Exploring a minibinder interface, mutation by mutation

The target is a CSN8/PSMD8/EIF3K domain-containing protein from Eumetazoa.

Target sequence: MADIAEKPDFEELCIKCEQMELDGSASGEVYTQLLAVYLFQNDICNAKFLWKRTPDEIKLSTPELAKLWNVGCHIWKRDFVAVYNALKEEWSPSIQPIIAALTEKLQKRTFDLVVSNDTPLSEQKTWPN

Starting binder sequence: SPEEAHVIAQIDRTIKLIKEVLEEIAEAEDDDDRAQLMKELKTLMKMLIKYIRQLIKLQLENQ

A model of the two together, with the target as the first chain:
Amino acid sequence: MADIAEKPDFEELCIKCEQMELDGSASGEVYTQLLAVYLFQNDICNAKFLWKRTPDEIKLSTPELAKLWNVGCHIWKRDFVAVYNALKEEWSPSIQPIIAALTEKLQKRTFDLVVSNDTPLSEQKTWPN
Amino acid sequence: SPEEAHVIAQIDRTIKLIKEVLEEIAEAEDDDDRAQLMKELKTLMKMLIKYIRQLIKLQLENQ
Repeated sequence: MADIAEKPDFEELCIKCEQMELDGSASGEVYTQLLAVYLFQNDICNAKFLWKRTPDEIKLSTPELAKLWNVGCHIWKRDFVAVYNALKEEWSPSIQPIIAALTEKLQKRTFDLVVSNDTPLSEQKTWPN
Repeated sequence: SPEEAHVIAQIDRTIKLIKEVLEEIAEAEDDDDRAQLMKELKTLMKMLIKYIRQLIKLQLENQ
């Protein structure tokens, strides 16, 4: 059976991770996967509030989560040099497919924005710490 | 139960965040900023509903 190539959407992974966080079984890996999916979906509100509700002990024990949060901050400031440099780093197998998809998505959007000259870079929205 | 304690803690945190967003909405001077804050409030209300439903489910299962 031939597979028709579709854009990745990670919706099933998102639902699974959200349920694990809801019932208290989410590990640092689950929080990191969920943040990666929210970044891919450009879901600013859910990404912000996921970070704000992640327990401090998970943030401290999961350096990859904090590293990914910093990528999100760079994306929302439209600092594309910092974004691409951070995305080139090594990522765990559990999120590498999401990072690859995010990288491709951002490369296409960055090219379109530069060619169009429609969106000034100075209009970045405030991003929470 | 540990599951109930987790959900109660997240309800409390979500309510705190809702109060903070409501204060920001009251202070917002720009329509674009207020619209973004309203999207944040909607997201938090959806989260609160999910946690409240989970708490009810857990309490019924523990009877």

All structures and binding outcomes here are computational predictions, and none has been measured.

Problem: Binder Q10 rests against target R53 and hydrogen bonds to its backbone, while binder Q54 lies against target L22. What happens with Q10E and Q54L?

Solution: Predicted affinity decreases sharply, and the variant cannot be placed reliably on the target. Swapping two neutral, polar side chains for an acid and a hydrocarbon may upset the fit, but either mutation could be responsible. The starting design stays.

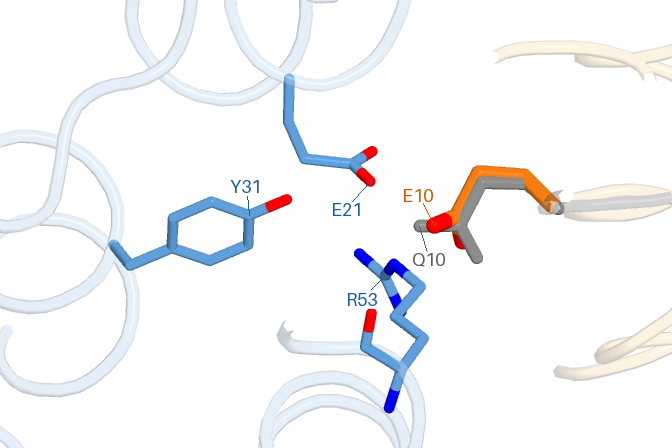
Q10E overlaid on the earlier pose, with the old side chain in gray, the new one in orange, and target E21, Y31 and R53 in blue. These views use one predicted model apiece and draw its polar contacts as dashes; the discussion ignores those that don't recur across predictions.

Problem: On the binder's second helix, K39 touches target C45, and its neighbor E40 contacts target C45 and F49 and forms a salt bridge with K48. How do K39F and E40W fare?

Solution: Predicted binding is greatly reduced, with no dependable bound arrangement. Tryptophan cannot replace the charge pairing, and two adjacent aromatic rings may be too bulky here. Neither is kept.

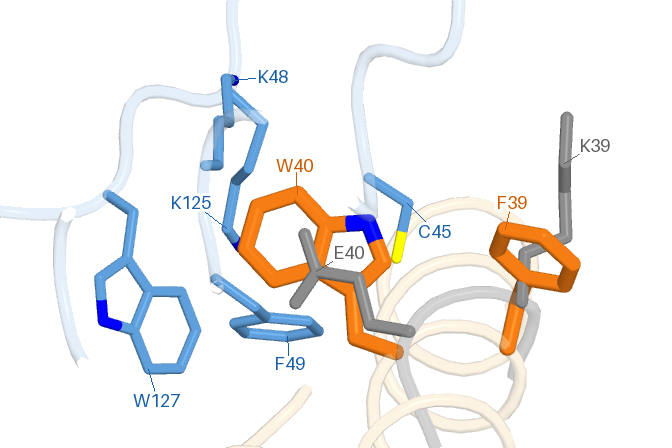
K39F and E40W with target C45, K48, F49, K125 and W127.

Problem: Binder E3 only grazes target D23, and binder Q54 sits against target L22. What do E3G and Q54E do?

Solution: There is a large decrease in predicted affinity, so both are dropped. Binder G3 makes no lasting contact. Binder E54 still meets target L22 but puts a negative charge near target D23, which probably repels it. Binder Q10 also loses its hold on target R53.

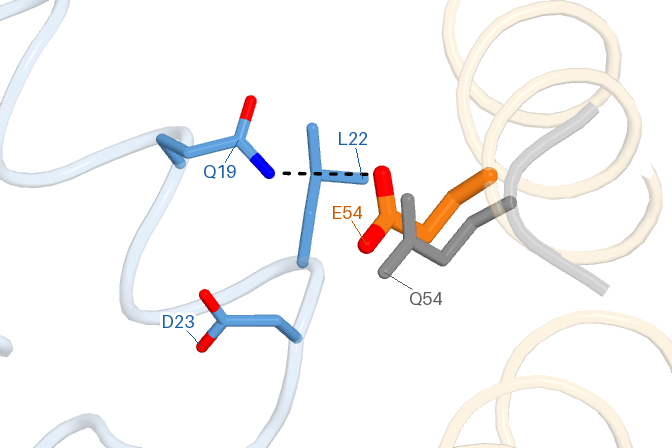
Q54E with target Q19, L22 and D23.

Problem: On the binder's first helix, R13 hydrogen bonds to the backbone of target K52 and leans on target R53. Binder L17 also touches K52. What follows from R13G and L17F?

Solution: Predicted binding is improved, and this becomes the best design so far. Binder F17 reaches target F49 as well as K52. Meanwhile, binder G13 has no stable contact, Q10 gives up its bond and packing with target R53, and binder T43 leaves target F49. An aromatic ring against another ring and a lysine's hydrocarbon stem may outweigh those losses, though the two mutations are not tested separately.

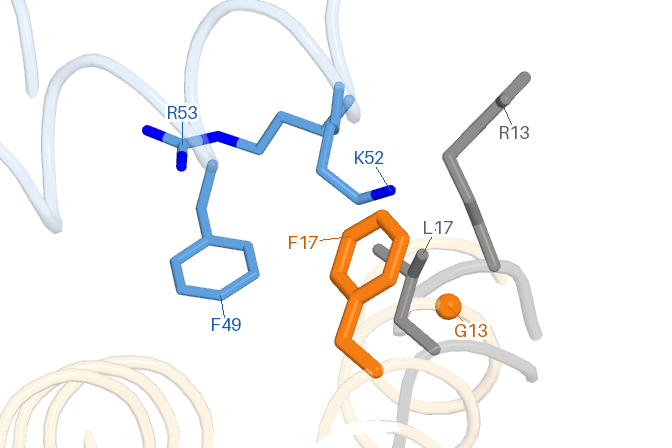
R13G and L17F with target F49, K52 and R53.

Problem: Binder E20 brushes target K52. Binder E40 lies against target C45, K48 and F49, pairing its charge with K48. What is the effect of E20F and E40L?

Solution: Predicted affinity falls steeply, no reliable complex emerges, and the variant is discarded. Leucine could suit the nonpolar neighbors but cannot form the salt bridge. That loss is a plausible cause, although the new ring at position 20 may contribute.

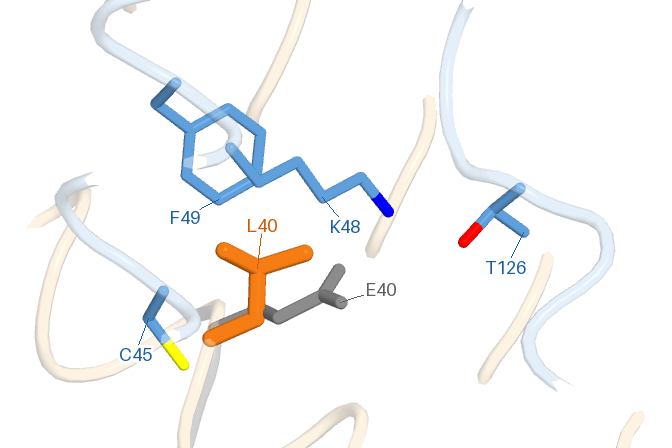
E40L overlaid on the earlier pose, with target C45, K48, F49 and T126.

Problem: Binder E40 holds its salt bridge to target K48, and binder M47 nestles against target F49 and R53. How does the design respond to E40M and M47R?

Solution: Predicted binding is much reduced, and the binder's placement becomes uncertain. The pair removes an acid beside target K48 and adds a positive charge near target R53, both probably unwelcome on this basic surface. The best design so far stands.

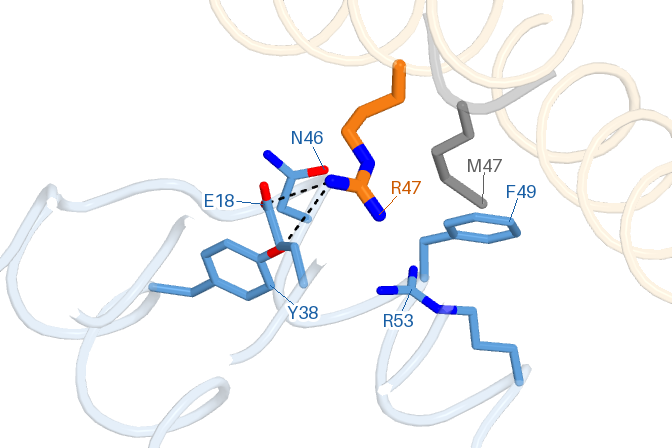
M47R with target E18, Y38, N46, F49 and R53.

Problem: Binder Q10 now only skims target E21 and R53, while binder M47 contacts target F49 and R53. What comes of Q10L and M47L?

Solution: Predicted affinity increases, and both mutations join the best design so far. The new contacts are light: binder L10 grazes target E21, L22 and R53, and binder L47 grazes target N46 and R53. Binder H6 gains a hydrogen bond to the backbone of target G24, while binder K50 and Q54 lose a salt bridge to target E18 and a hydrogen bond to target D23, respectively. The leucines may let the helices settle differently, but the contacts do not clearly explain the gain.

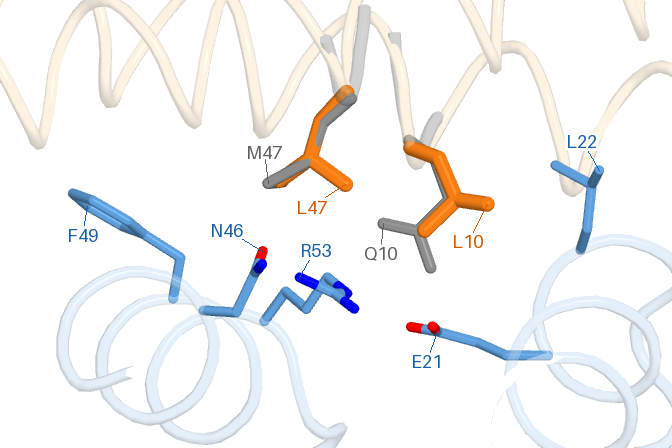
Q10L and M47L with target E21, L22, N46, F49 and R53.

Problem: Binder V21 has a glancing contact with target F49, as binder K50 does with target E18 and L22. Where do V21L and K50E lead?

Solution: To a large drop in predicted affinity, so neither is retained. Both new side chains lack steady contact with the target, although binder L10 settles against target L22. Reversing a charge near acidic target E18 may cause repulsion, which can act without close packing.

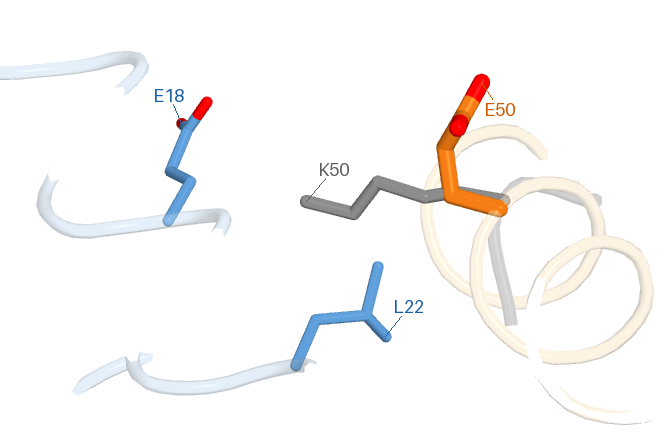
K50E with target E18 and L22.

Problem: Binder H6 sits on target G24 and hydrogen bonds to the backbone of target E21 and G24. Binder V21 just reaches target F49. What about H6N and V21N?

Solution: Predicted binding is essentially unchanged, and the variant is not adopted. Binder N6 stays on target G24 and bonds to the backbone of target E21 and L22, suggesting that asparagine can stand in for histidine. Binder N21 has no persistent contact.

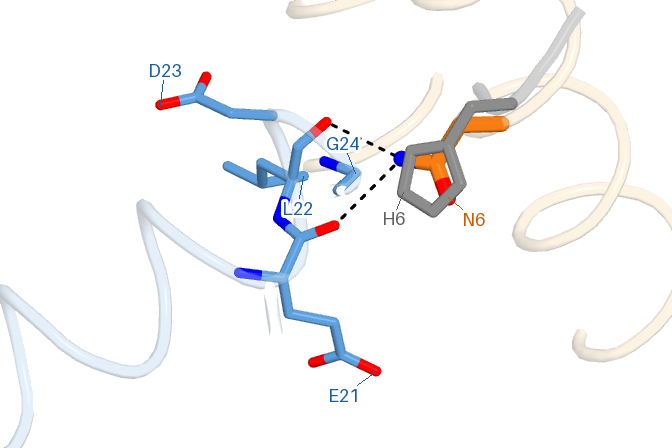
H6N with target E21, L22, D23 and G24.

Problem: Binder F17 lies across target F49, K52 and R53, and binder E20 lightly touches the same lysine. What do F17V and E20M bring?

Solution: Predicted affinity decreases, and the pair is set aside. Binder V17 keeps target F49 and K52 but misses R53, and binder M20 finds no steady partner. Binder T43 regains target F49, yet the smaller valine probably covers this patch less well than the ring.

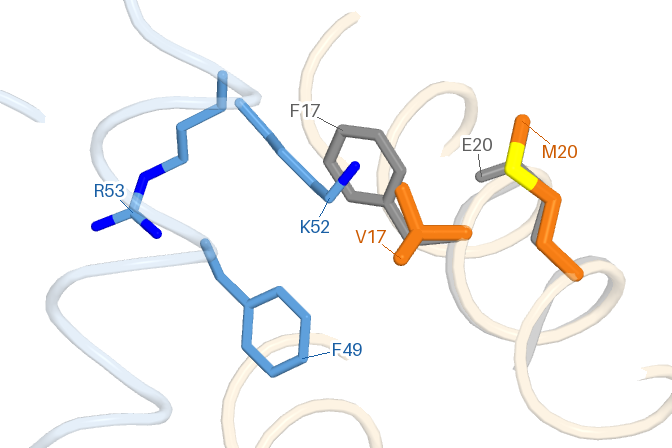
F17V and E20M with target F49, K52 and R53.

Problem: Binder L10 skims target E21, L22 and R53, and binder K50 skims target E18 and L22. How do L10F and K50Y compare?

Solution: Predicted affinity stays about level, so the best design so far remains. Binder F10 presses on all three of those neighbors, and binder Y50, H6 and V7 gather against target L22. Binder H6 shifts a backbone bond from target G24 to L22, while binder Y51 loses its hydrogen bond to target R53. The extra packing may simply offset that loss.

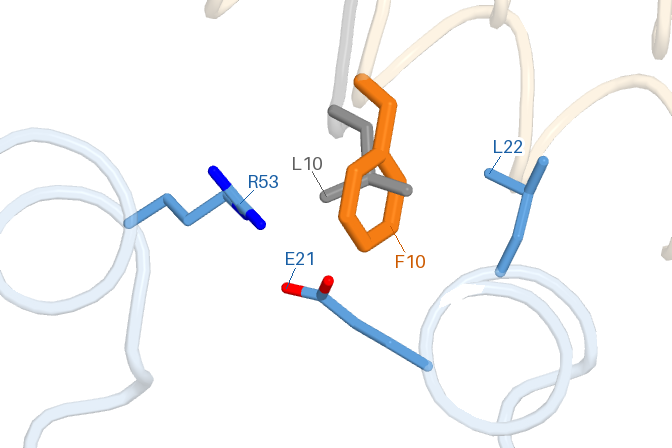
L10F with target E21, L22 and R53.

Problem: Binder E40 pairs with target K48 and touches C45 and F49. A helical turn away, binder L44 also rests on target F49. What results from E40R and L44D?

Solution: Predicted binding is severely reduced, with no trustworthy bound structure, and both are rejected. Arginine would face a like charge in target K48, and aspartate would put a charge against a nonpolar ring. Either mismatch could be costly.

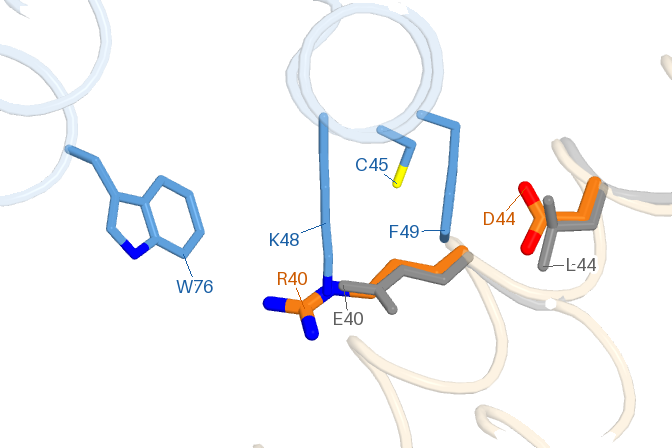
E40R and L44D overlaid on the earlier pose, with target C45, K48, F49 and W76.

Problem: In the binder's first helix, L10 is in faint contact with target E21, L22 and R53, as binder E20 is with target K52. What happens with L10P and E20R?

Solution: Predicted affinity decreases, and neither is carried forward. Binder P10 has no lasting contact, binder R20 brings a positive charge near target K52, and binder F17 loses target R53. Binder L47, K50 and Q54 gain interactions with target R53, E18 and D23, respectively. Charge repulsion and proline's tendency to disrupt helices may outweigh these gains.

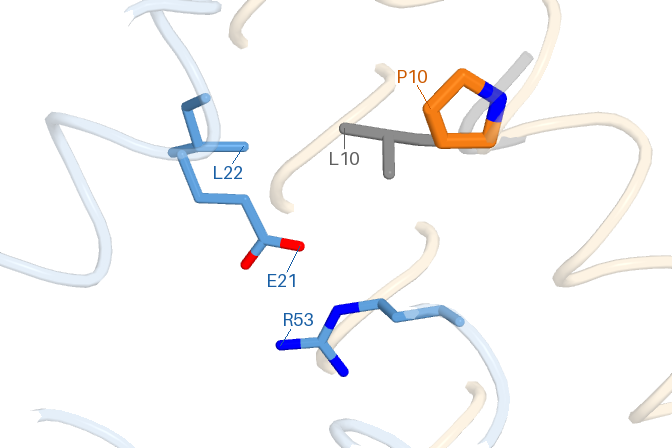
L10P with target E21, L22 and R53.

Problem: Binder H6 bonds to the backbone of target E21 and G24. Binder Y51 leans on target L22 and hydrogen bonds to R53. How do H6E and Y51Q fare?

Solution: Predicted binding is about the same, and the best design so far is kept. Those hydrogen bonds disappear, leaving binder E6 grazing target G24 and binder Q51 on target L22. Compensation may come from elsewhere: binder L47 packs against target R53, binder K50 pairs with target E18, and binder Q54 bonds to target Q19.

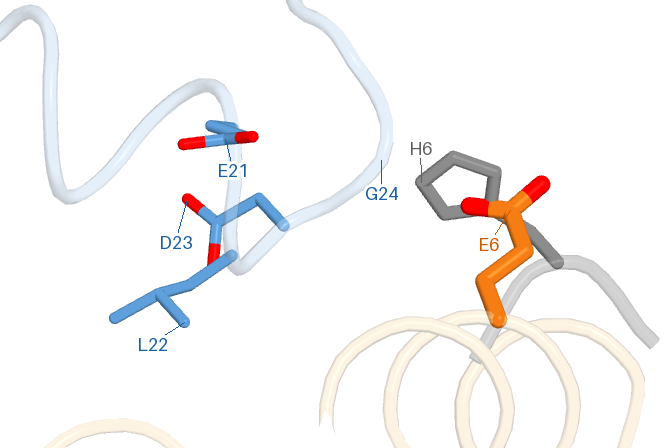
H6E with target E21, L22, D23 and G24.

Problem: Binder K39 now just brushes target C45, and binder L47 sits loosely by target N46 and R53. What is the effect of K39E and L47Y?

Solution: A steep decrease in predicted affinity rules the variant out. Binder E39 still brushes target C45, while binder Y47 hydrogen bonds to target E18 and Y38 and contacts N46 and F49. Binder T14 also reaches target F49, and binder K50 pairs with target E18. However, binder F17 loses target R53, and binder E40 loses its packing against target K48 and F49. The bulky tyrosine may make its contacts at the expense of more valuable ones, though K39E could share the blame.

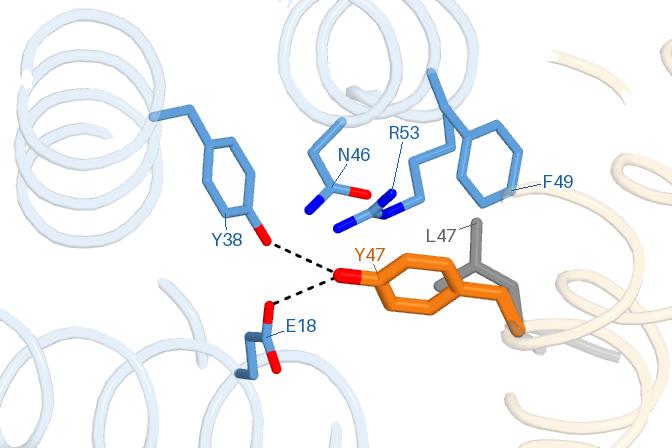
L47Y with target E18, Y38, N46, F49 and R53.

Problem: Neither E3 nor L60 of the binder has a consistent contact with the target. What do E3K and L60K do?

Solution: They leave predicted binding practically unchanged and are not kept. Binder K3 grazes target D23, and binder K60 makes no steady contact. Both probably lie too far toward the margins for their charges to matter much.

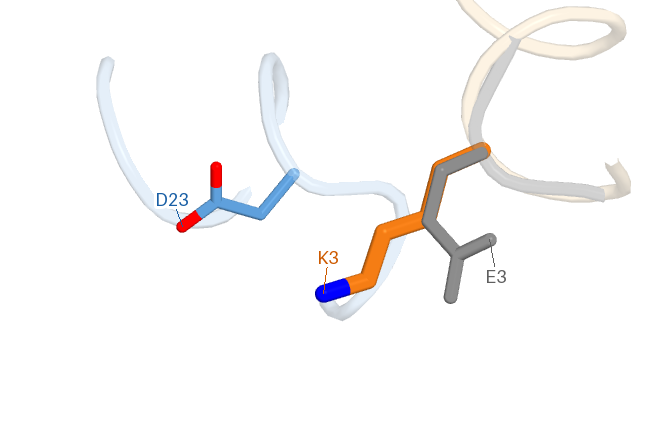
E3K with target D23.

Problem: Binder F17 covers target F49, K52 and R53, while binder K50 lightly meets target E18 and L22. What follows from F17E and K50R?

Solution: Predicted affinity holds roughly steady, and the variant is not adopted. Binder E17 lies against target K52 and forms a salt bridge with it. Binder R50 bridges to target E18 and rests on L22. The two charge pairs may make up for the lost aromatic packing.

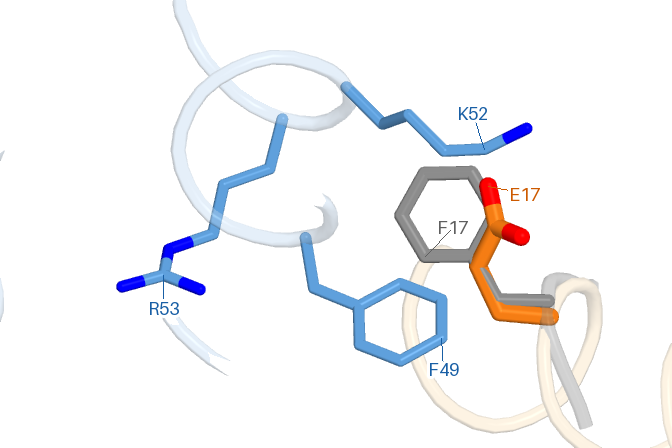
F17E with target F49, K52 and R53.

The best design overall carries Q10L, R13G, L17F and M47L, and its predicted binding is greatly improved over the start.

Final binder sequence: SPEEAHVIALIDGTIKFIKEVLEEIAEAEDDDDRAQLMKELKTLMKLLIKYIRQLIKLQLENQ

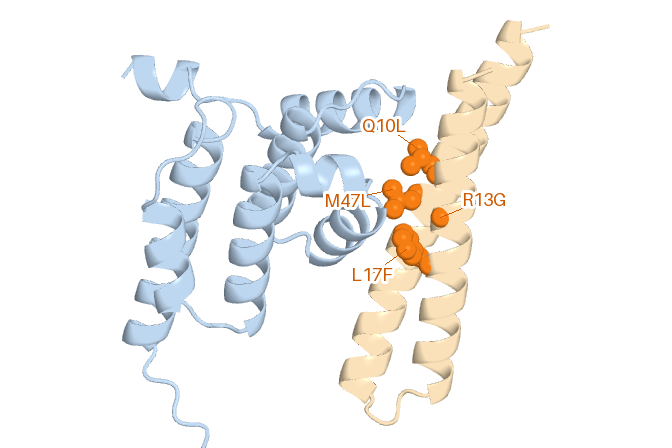
The final complex, with the target in pale blue, the binder in pale orange, and side chains that differ from the start as orange spheres.

What does this target want from a binder? Around target C45, N46, K48 and F49, the predictions favor an acid beside compact packing residues. Binder E40 supplies the salt bridge, T43 meets target C45 and N46, and binder L44 covers target F49. Every variant that replaces E40 has far lower predicted affinity, although each carries a second mutation.

Across target F49, K52 and R53, the predictions favor phenylalanine at binder position 17, which arrives together with G13. Glutamate there does about as well when paired with binder R50. Leucines at binder positions 10 and 47 are favored as a pair, despite their light contacts.

The target stretch from E21 to G24 appears more tolerant. Binder H6 bonds to its backbone, while binder Y51 and Q54 pack against target L22, with Y51 also bonding to target R53. Other polar side chains at binder positions 6 and 51 can preserve predicted binding, whereas both variants that replace Q54 fare much worse.

With the caution that all mutations come in pairs, the predictions disfavor acids at binder positions 50 and 54, near target E18 and D23, and positive charges at binder positions 20, 40 and 47, near target K52, K48 and R53. They also argue against a charge at binder position 44, tyrosine at 47 and proline within the first helix. Overall, they favor matched charges and an intact central patch over simply adding contacts.